# Designing a minibinder for a Bacteroidota four helix bundle protein

The target is a four helix bundle protein from Bacteroidota.

Target sequence: MASIECVEDLQVWQLARDLSFYVKKLTLKGPFLKHFKFSSQITSAAGSTMDNVAEGFERDGNKEFINFLNIAKGSNGEVRSQSYRALDWNYISAEEHEKVLVLTEKLKFKLQGLIRTLKNSGGKGYK

Starting binder, 88 residues: DLDLFEDLSPEDFERLKESYKKATGQPDLSDDEFKEQVDEAFKKGLTDKDFEQYLSIIENAGLSKKSRKNAKVVVSLFYYLGPLPADQ

This is the structural model for those sequences.
Amino acid sequence: MASIECVEDLQVWQLARDLSFYVKKLTLKGPFLKHFKFSSQITSAAGSTMDNVAEGFERDGNKEFINFLNIAKGSNGEVRSQSYRALDWNYISAEEHEKVLVLTEKLKFKLQGLIRTLKNSGGKGYK
Amino acid sequence: DLDLFEDLSPEDFERLKESYKKATGQPDLSDDEFKEQVDEAFKKGLTDKDFEQYLSIIENAGLSKKSRKNAKVVVSLFYYLGPLPADQ
Repeated sequence: MASIECVEDLQVWQLARDLSFYVKKLTLKGPFLKHFKFSSQITSAAGSTMDNVAEGFERDGNKEFINFLNIAKGSNGEVRSQSYRALDWNYISAEEHEKVLVLTEKLKFKLQGLIRTLKNSGGKGYK
Repeated sequence: DLDLFEDLSPEDFERLKESYKKATGQPDLSDDEFKEQVDEAFKKGLTDKDFEQYLSIIENAGLSKKSRKNAKVVVSLFYYLGPLPADQ
């Protein structure tokens, strides 16, 4: 049978990793890089998305996982909001901004579906 | 770990298998072949269309209320949490 045994198996973690990697890549460009506080804030929010998925998974029980997944969903929303500022300040192109919107929207969809499924699981374990 | 076939009575297992056979056009599918195809699909990751098909198979199988609910939870967990399919 297929199993979900480690953090790296989780698609929501993998999507969060993709987002974090892409956001970091964007922050390495000229004017974006020079705005250290903003660059730090958006990379921290992207990393927090990834890390809260992992922490929720490593803690036992659906309730704990749901709690941390909700935090991850919030951090994903922060990245999406911050990307509009990056666009408005000409730190990223419209194409780069669109990719952040696609990544954050896909991750939001998967997190929402997962949270809903865990709430409806009737105590069924995922590990 | 998650197992679609866990806690299915022999009767509900047969009902699920028959629904799967009908949906996939495989009238001669054995128990072991059925389990193997499902396991392989879950290991590769479920596309959106795979997810819709599995939910339909479960809904049409005539399972007990508990078995139907549990099966849908397992498929949903693999779809939302398990591996992303290679070409989606």

Every structure and outcome here is a computed prediction, and none comes from a measurement.

## Near the target's Gln11 and Ser121

What does Tyr80Phe/Leu84Phe do to the starting binder, our first template? Predicted affinity falls, so the template stays. In the binder's helix 4, position 80 loses its hydroxyl and its contact with the target's Phe109. In the following loop, Phe84 keeps leucine's contacts with target Gln11 and Leu15 and adds Gln14. The binder's Pro83 gains a backbone hydrogen bond to target Gln11, while its Tyr79 loses one to target Lys110. Either replacement could be responsible.

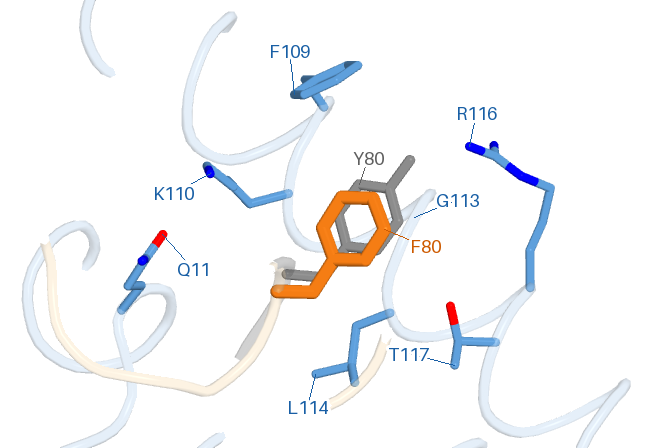
Tyr80Phe beside target Phe109, Lys110, Gly113 and Leu114, with the old side chain gray, the new one orange and target residues blue. These views use one predicted model apiece and draw its polar contacts as dashes; the text goes by what most predictions agree on, which may be fewer bonds.

How does Leu84Glu fare alone? It is predicted to bind worse and is dropped. The glutamate forms a salt bridge with the target's Lys106 but leaves Leu15, and binder Tyr79 again loses its backbone bond to target Lys110. A charge pair that competes with water may be a poor exchange for a hydrophobic contact.

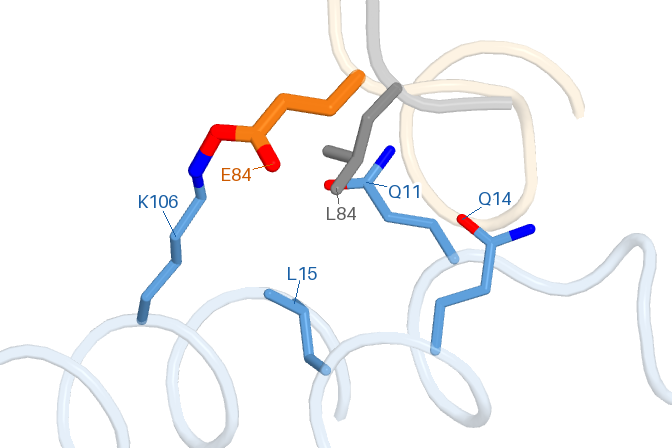
Leu84Glu with the target's Gln11, Gln14, Leu15 and Lys106.

What about Val73Asn/Tyr79Trp, both in helix 4? The pair scores far below the template, which stands. Val73 had rested against the target's Ser121, and Tyr79 had made backbone hydrogen bonds to target Gln11 and Lys110. The variant cannot be placed reliably, so we cannot tell how either the polar amide or the larger ring would sit.

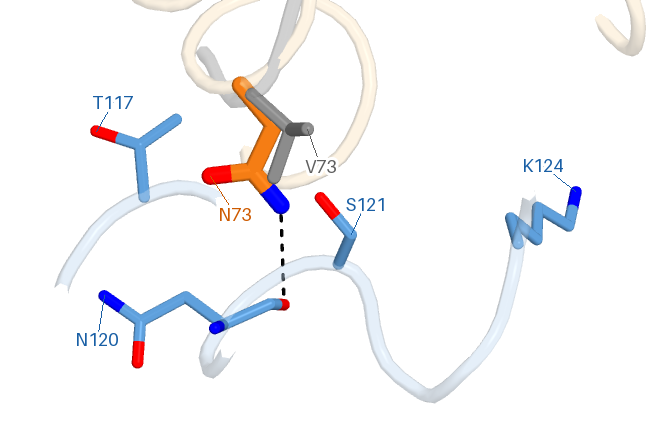
Val73Asn near target residues Thr117, Asn120, Ser121 and Lys124.

Does Leu84Met make a difference? Computed binding is essentially unchanged, and the template keeps its leucine. Methionine touches the same target residues, Gln11 and Leu15, suggesting that a flexible hydrophobic chain can do leucine's job in this loop.

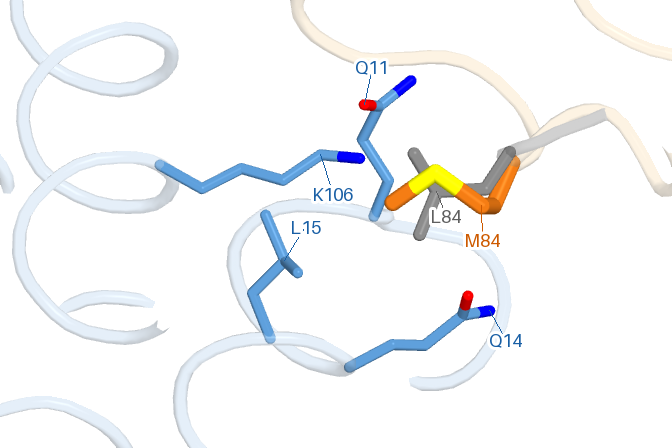
Leu84Met alongside Gln11, Leu15 and Lys106 of the target.

## Helix 4 and the target's C-terminal stretch

What happens with Lys69His, earlier in helix 4? Predicted affinity rises, and this design becomes the template. The lysine had no lasting contact with the target, whereas histidine hydrogen-bonds to the backbone of target Asn120. The binder's Tyr79 also settles against target Phe109. As the only replacement in this step, histidine earns the credit, perhaps because its shorter, stiffer side chain holds a hydrogen-bonding group in place more easily.

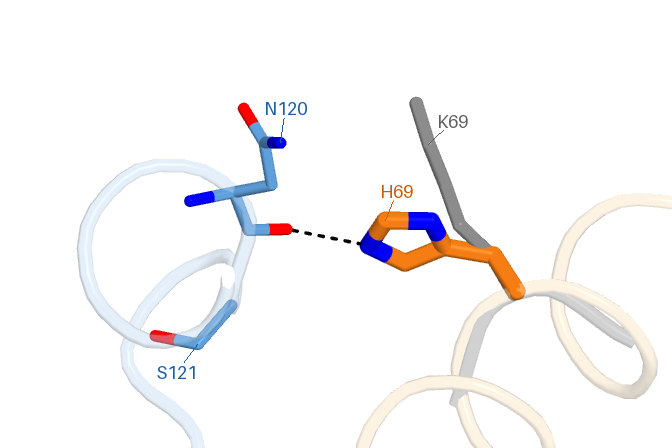
Lys69His next to the target's Asn120 and Ser121.

Where does Phe5Leu/Val73Leu/Leu84Phe lead? Computed binding goes down sharply, and none of the three is kept. Leu73 adds target Thr117 to valine's contacts, and Phe84 adds target Gln14 and Lys106. However, position 5, in the binder's opening loop, lets go of target Met1, and binder Asp39 stops packing there too. Binder Val74 leaves target Lys124, and the backbone bonds shift as in the first step. The losses may outweigh the added packing, though no single cause is isolated.

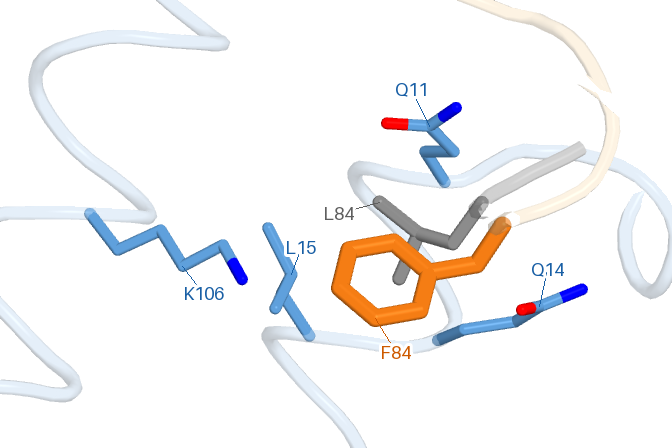
Leu84Phe among target residues Gln11, Gln14, Leu15 and Lys106.

And Glu36Lys/Val73Phe/Leu84Met? This design scores far above the template and takes its place. Valine had touched the target's Ser121 and Lys124, and the phenylalanine ring extends that coverage to Thr117 and Gly125. Met84 adds target Lys106, while position 36, in helix 2, has no stable partner before or after. Some packing is lost at the binder's Asp1, Val74 and Leu77.

A broad ring lying where the target's helix gives way to loop is a plausible explanation, especially as Leu84Met alone was neutral. Still, the charge reversal at 36 could act at a distance, so the credit belongs to the set.

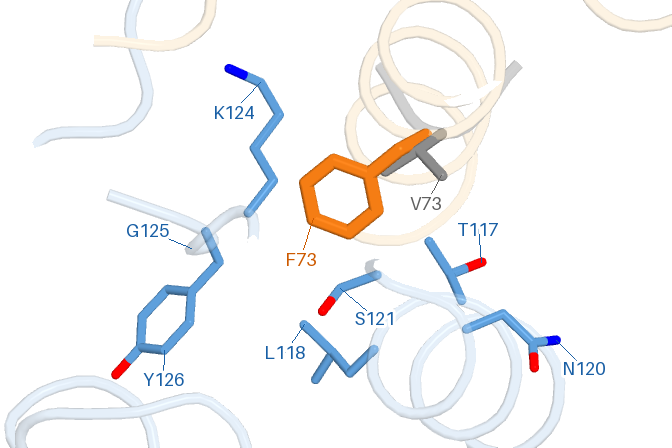
Val73Phe with the target's Thr117, Ser121, Lys124 and Gly125.

How does Leu2Tyr/His69Arg/Met84Ser compare? It is predicted to bind much worse, leaving the template in place. In the opening loop, Tyr2 trades leucine's contact with target Ile4 for the target's tail, Lys124 through Lys127, and hydrogen-bonds to the backbone of Gly125. But Arg69 loses histidine's bonds to the backbone of target Asn120 and Ser121, and little Ser84 only grazes target Gln11, giving up Leu15 and Lys106. The new hold on the tail apparently cannot make up for these losses.

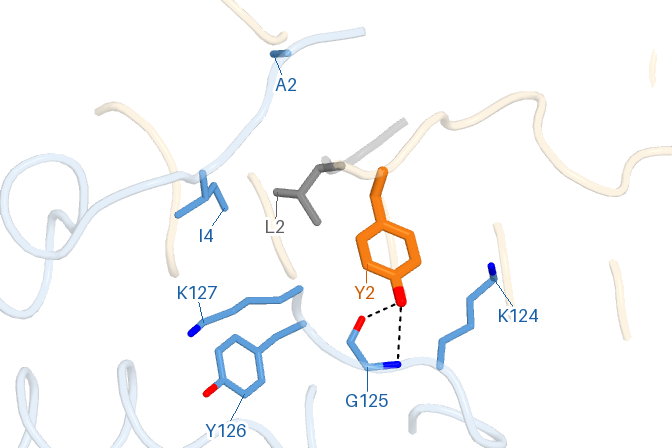
Leu2Tyr beside target Lys124, Gly125, Tyr126 and Lys127.

## Along helix 4 to the binder's last loop

What is the effect of Tyr79Asp? Predicted affinity falls steeply, so tyrosine stays. In the template, this helix 4 residue makes backbone hydrogen bonds to the target's Gln11 and Lys110 and leans on Phe109. The variant has no dependable binding geometry. Aspartate has the same backbone atoms, which suggests that the side chain matters, through either the lost ring or the added charge.

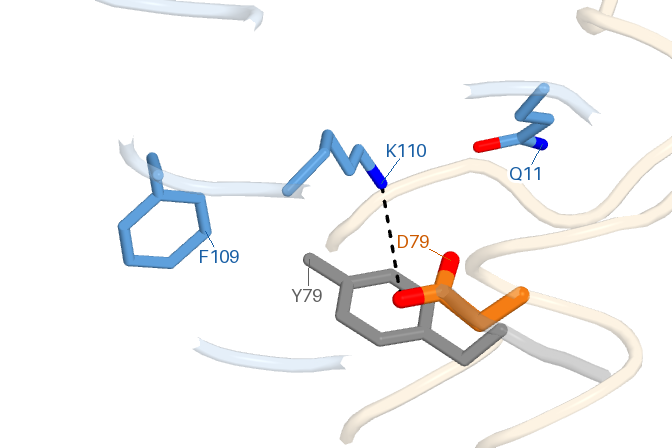
Tyr79Asp near Gln11, Phe109 and Lys110 of the target.

What comes of Asp3Asn/Phe73Tyr? Computed binding goes up, and both replacements enter the template. Tyr73 still lies against the target's Thr117, Ser121 and Lys124, and now hydrogen-bonds to the backbone of Lys124 and Gly125. Loops often leave backbone groups available, so the added hydroxyl probably suits this spot. Asn3, in the opening loop, only brushes target Met1, which aspartate had packed against, but its contribution cannot be separated out.

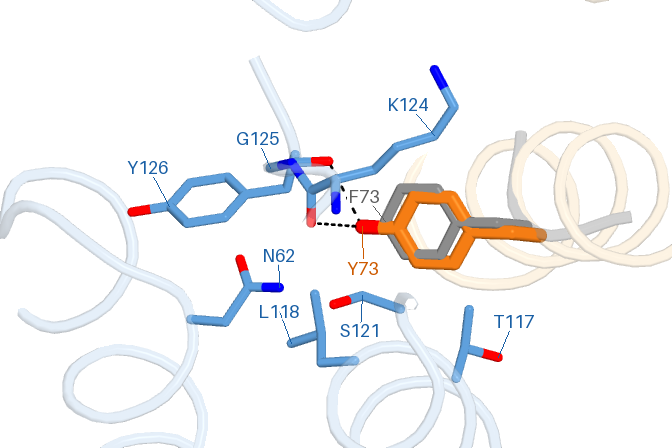
Phe73Tyr among the target's Thr117, Ser121, Lys124 and Gly125.

How does the design respond to Tyr79Trp/Gln88Asn? It scores below the template and is set aside. Trp79 preserves tyrosine's backbone bonds and its contact with target Phe109, while the binder's last residue loses a faint touch on target Lys106. Elsewhere, binder Ser76 and Tyr80 part from target Thr117 and Phe109, respectively, and binder Leu2 reaches target Lys124. The bulkier ring may nudge helix 4, but the contacts at the replaced positions explain little.

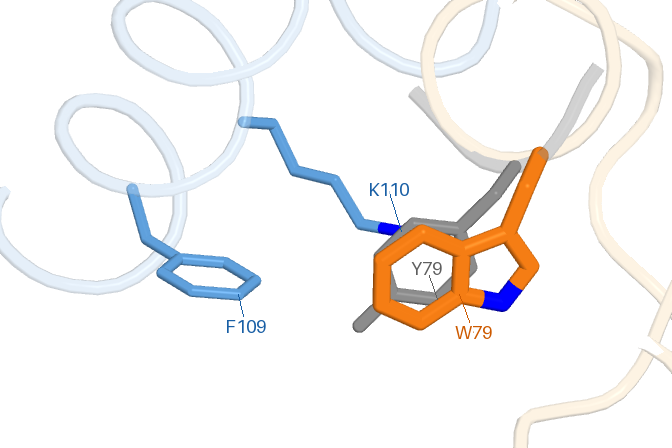
Tyr79Trp with target residues Phe109 and Lys110.

What does Leu81Thr/Met84Ile bring? Computed binding goes down a long way, and the template is retained. Leu81, at the end of helix 4, nestles among the target's Ile4, Leu10, Phe65 and Leu114. Threonine keeps the backbone bond with target Gln11 but no longer reaches Phe65, and Ile84 loses target Leu15. The binder's Phe78 and Tyr79 shed contacts too. Both new side chains branch close to the backbone and may fill these hydrophobic surfaces poorly.

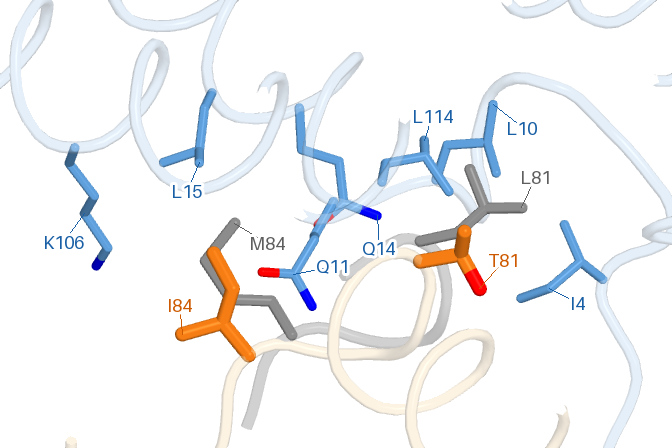
Leu81Thr/Met84Ile beside the target's Ile4, Leu10, Gln11, Leu15 and Leu114.

## The target's last helix and its two chain ends

Where does Tyr73Asp/Gln88Trp land? It scores far below the template and is discarded. Tyr73 had supplied packing and hydrogen bonds along the target's C-terminal loop, while Gln88 had hardly reached target Lys106. The variant's placement is too uncertain to read contacts from. Exchanging the ring for a short, charged group is a likely cost, though tryptophan may also contribute.

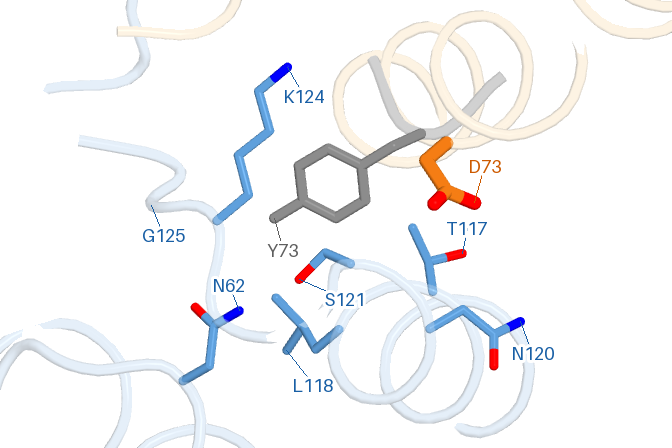
Tyr73Asp near target Thr117, Ser121, Lys124 and Gly125.

What follows from Leu2Val/Lys43Met/Tyr80Arg? The design is predicted to bind far worse, so the template carries on. Leu2 had touched target Tyr126, and Lys43, in helix 2, had skimmed target Ala2. Tyr80 had covered the target's Phe109, Lys110, Gly113 and Leu114 and hydrogen-bonded to Arg116. No trustworthy arrangement emerges for the variant. Arginine may be unwelcome so near the target's positive Lys110 and Arg116, but this step does not test it alone.

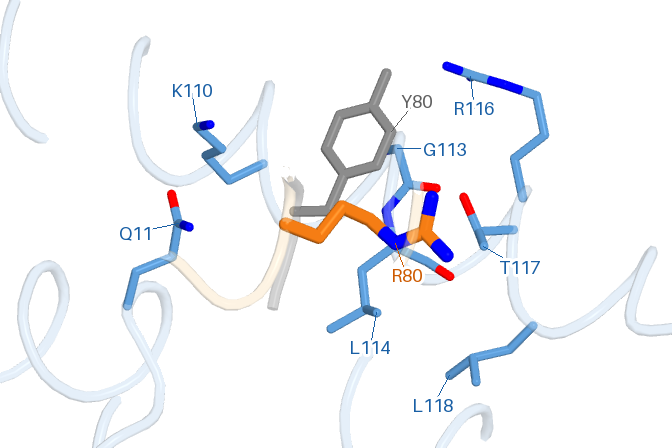
Tyr80Arg, with the variant laid onto the template's pose, beside target Lys110, Gly113, Leu114 and Arg116.

How about Tyr73Asn/Phe78Tyr/Met84Leu? Predicted affinity falls a great deal, and nothing is carried forward. Asn73 touches only the target's Ser121, without tyrosine's hydrogen bonds. In helix 4, Tyr78 exchanges packing against target Ala2 and Ile4 for a hydrogen bond to the Ala2 backbone. Leu84 keeps target Gln11 and Leu15 and was equivalent to methionine earlier, so suspicion rests mainly on the other two replacements.

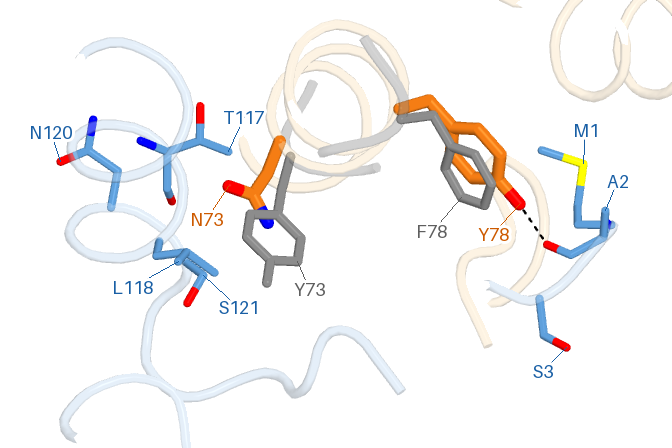
Tyr73Asn/Phe78Tyr with the target's Met1, Ala2, Thr117 and Ser121.

What does Tyr73His/Leu77Phe do? Computed binding goes down steeply, and the template is unchanged. Leu77, a helical turn from Tyr73, had contacted the target's Ile4 and Tyr126. The prediction settles on no clear fit for the variant. Histidine might be too short to reproduce tyrosine's hydrogen bonds, or phenylalanine might crowd its site, but both ideas are conjecture.

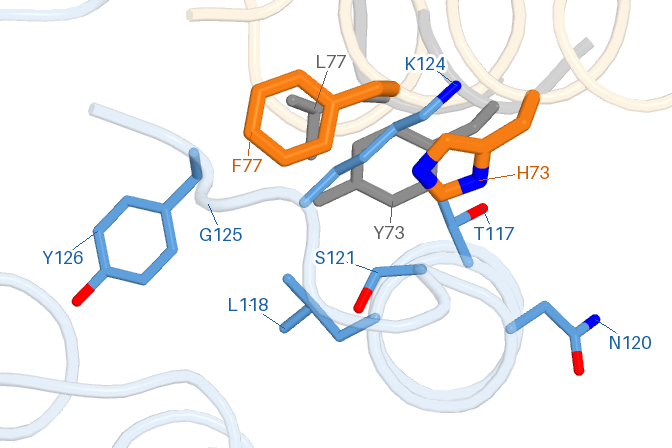
Tyr73His/Leu77Phe near target residues Thr117, Leu118, Ser121, Lys124 and Tyr126.

And what of Tyr73Val/Met84Ile? It is predicted to bind much worse and is not adopted. Back at its starting valine, position 73 reaches only the target's Ser121. Ile84 holds both target Gln11 and Leu15 this time. Nearby contacts rearrange, with binder Leu77 moving from target Tyr126 to Thr117 and binder Tyr79 leaving target Phe109. The missing ring and hydroxyl at 73 offer the clearest explanation, although isoleucine may share the blame.

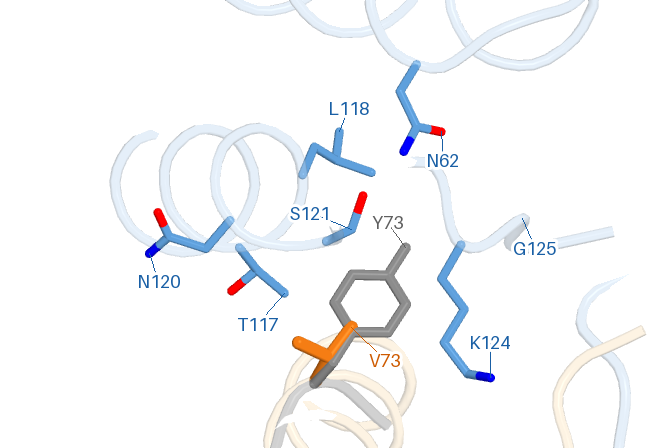
Tyr73Val alongside the target's Thr117, Ser121, Lys124 and Gly125.

## The interface as a whole

The best design is the template carrying Asp3Asn/Glu36Lys/Lys69His/Val73Tyr/Leu84Met, which is predicted to bind far better than the starting binder.

Final sequence: DLNLFEDLSPEDFERLKESYKKATGQPDLSDDEFKKQVDEAFKKGLTDKDFEQYLSIIENAGLSKKSRHNAKYVVSLFYYLGPMPADQ

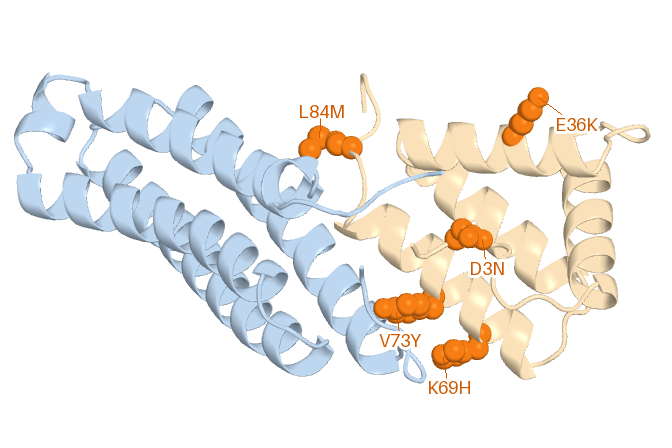
The final complex, with the target pale blue, the binder pale orange and side chains that differ from the start as orange spheres.

The predictions favor an interface carried by the binder's helix 4 and the loop after it. Toward the target's C-terminal end, they favor side chains that reach its backbone: histidine at binder position 69, and tyrosine at 73, which combines broad packing with hydrogen bonds. Only the histidine's benefit is isolated, while the case for tyrosine rests on several combined steps.

Further along, the favored binder keeps Leu77 and Phe78 against target Ile4, Tyr79 and Tyr80 by target Phe109 and Lys110, and Leu81 in the hydrophobic patch that includes target Phe65. Of these, only Tyr79 is tested alone. Backbone hydrogen bonds tie this region to target Gln11, and either leucine or methionine at binder position 84 covers target Leu15.

The predictions argue against acidic residues at 79 and 84 and, less directly, against small side chains at 73, tryptophan at 79, arginine at 80 and threonine at 81. They also discourage giving up existing hydrophobic packing for a new salt bridge or hydrogen bond.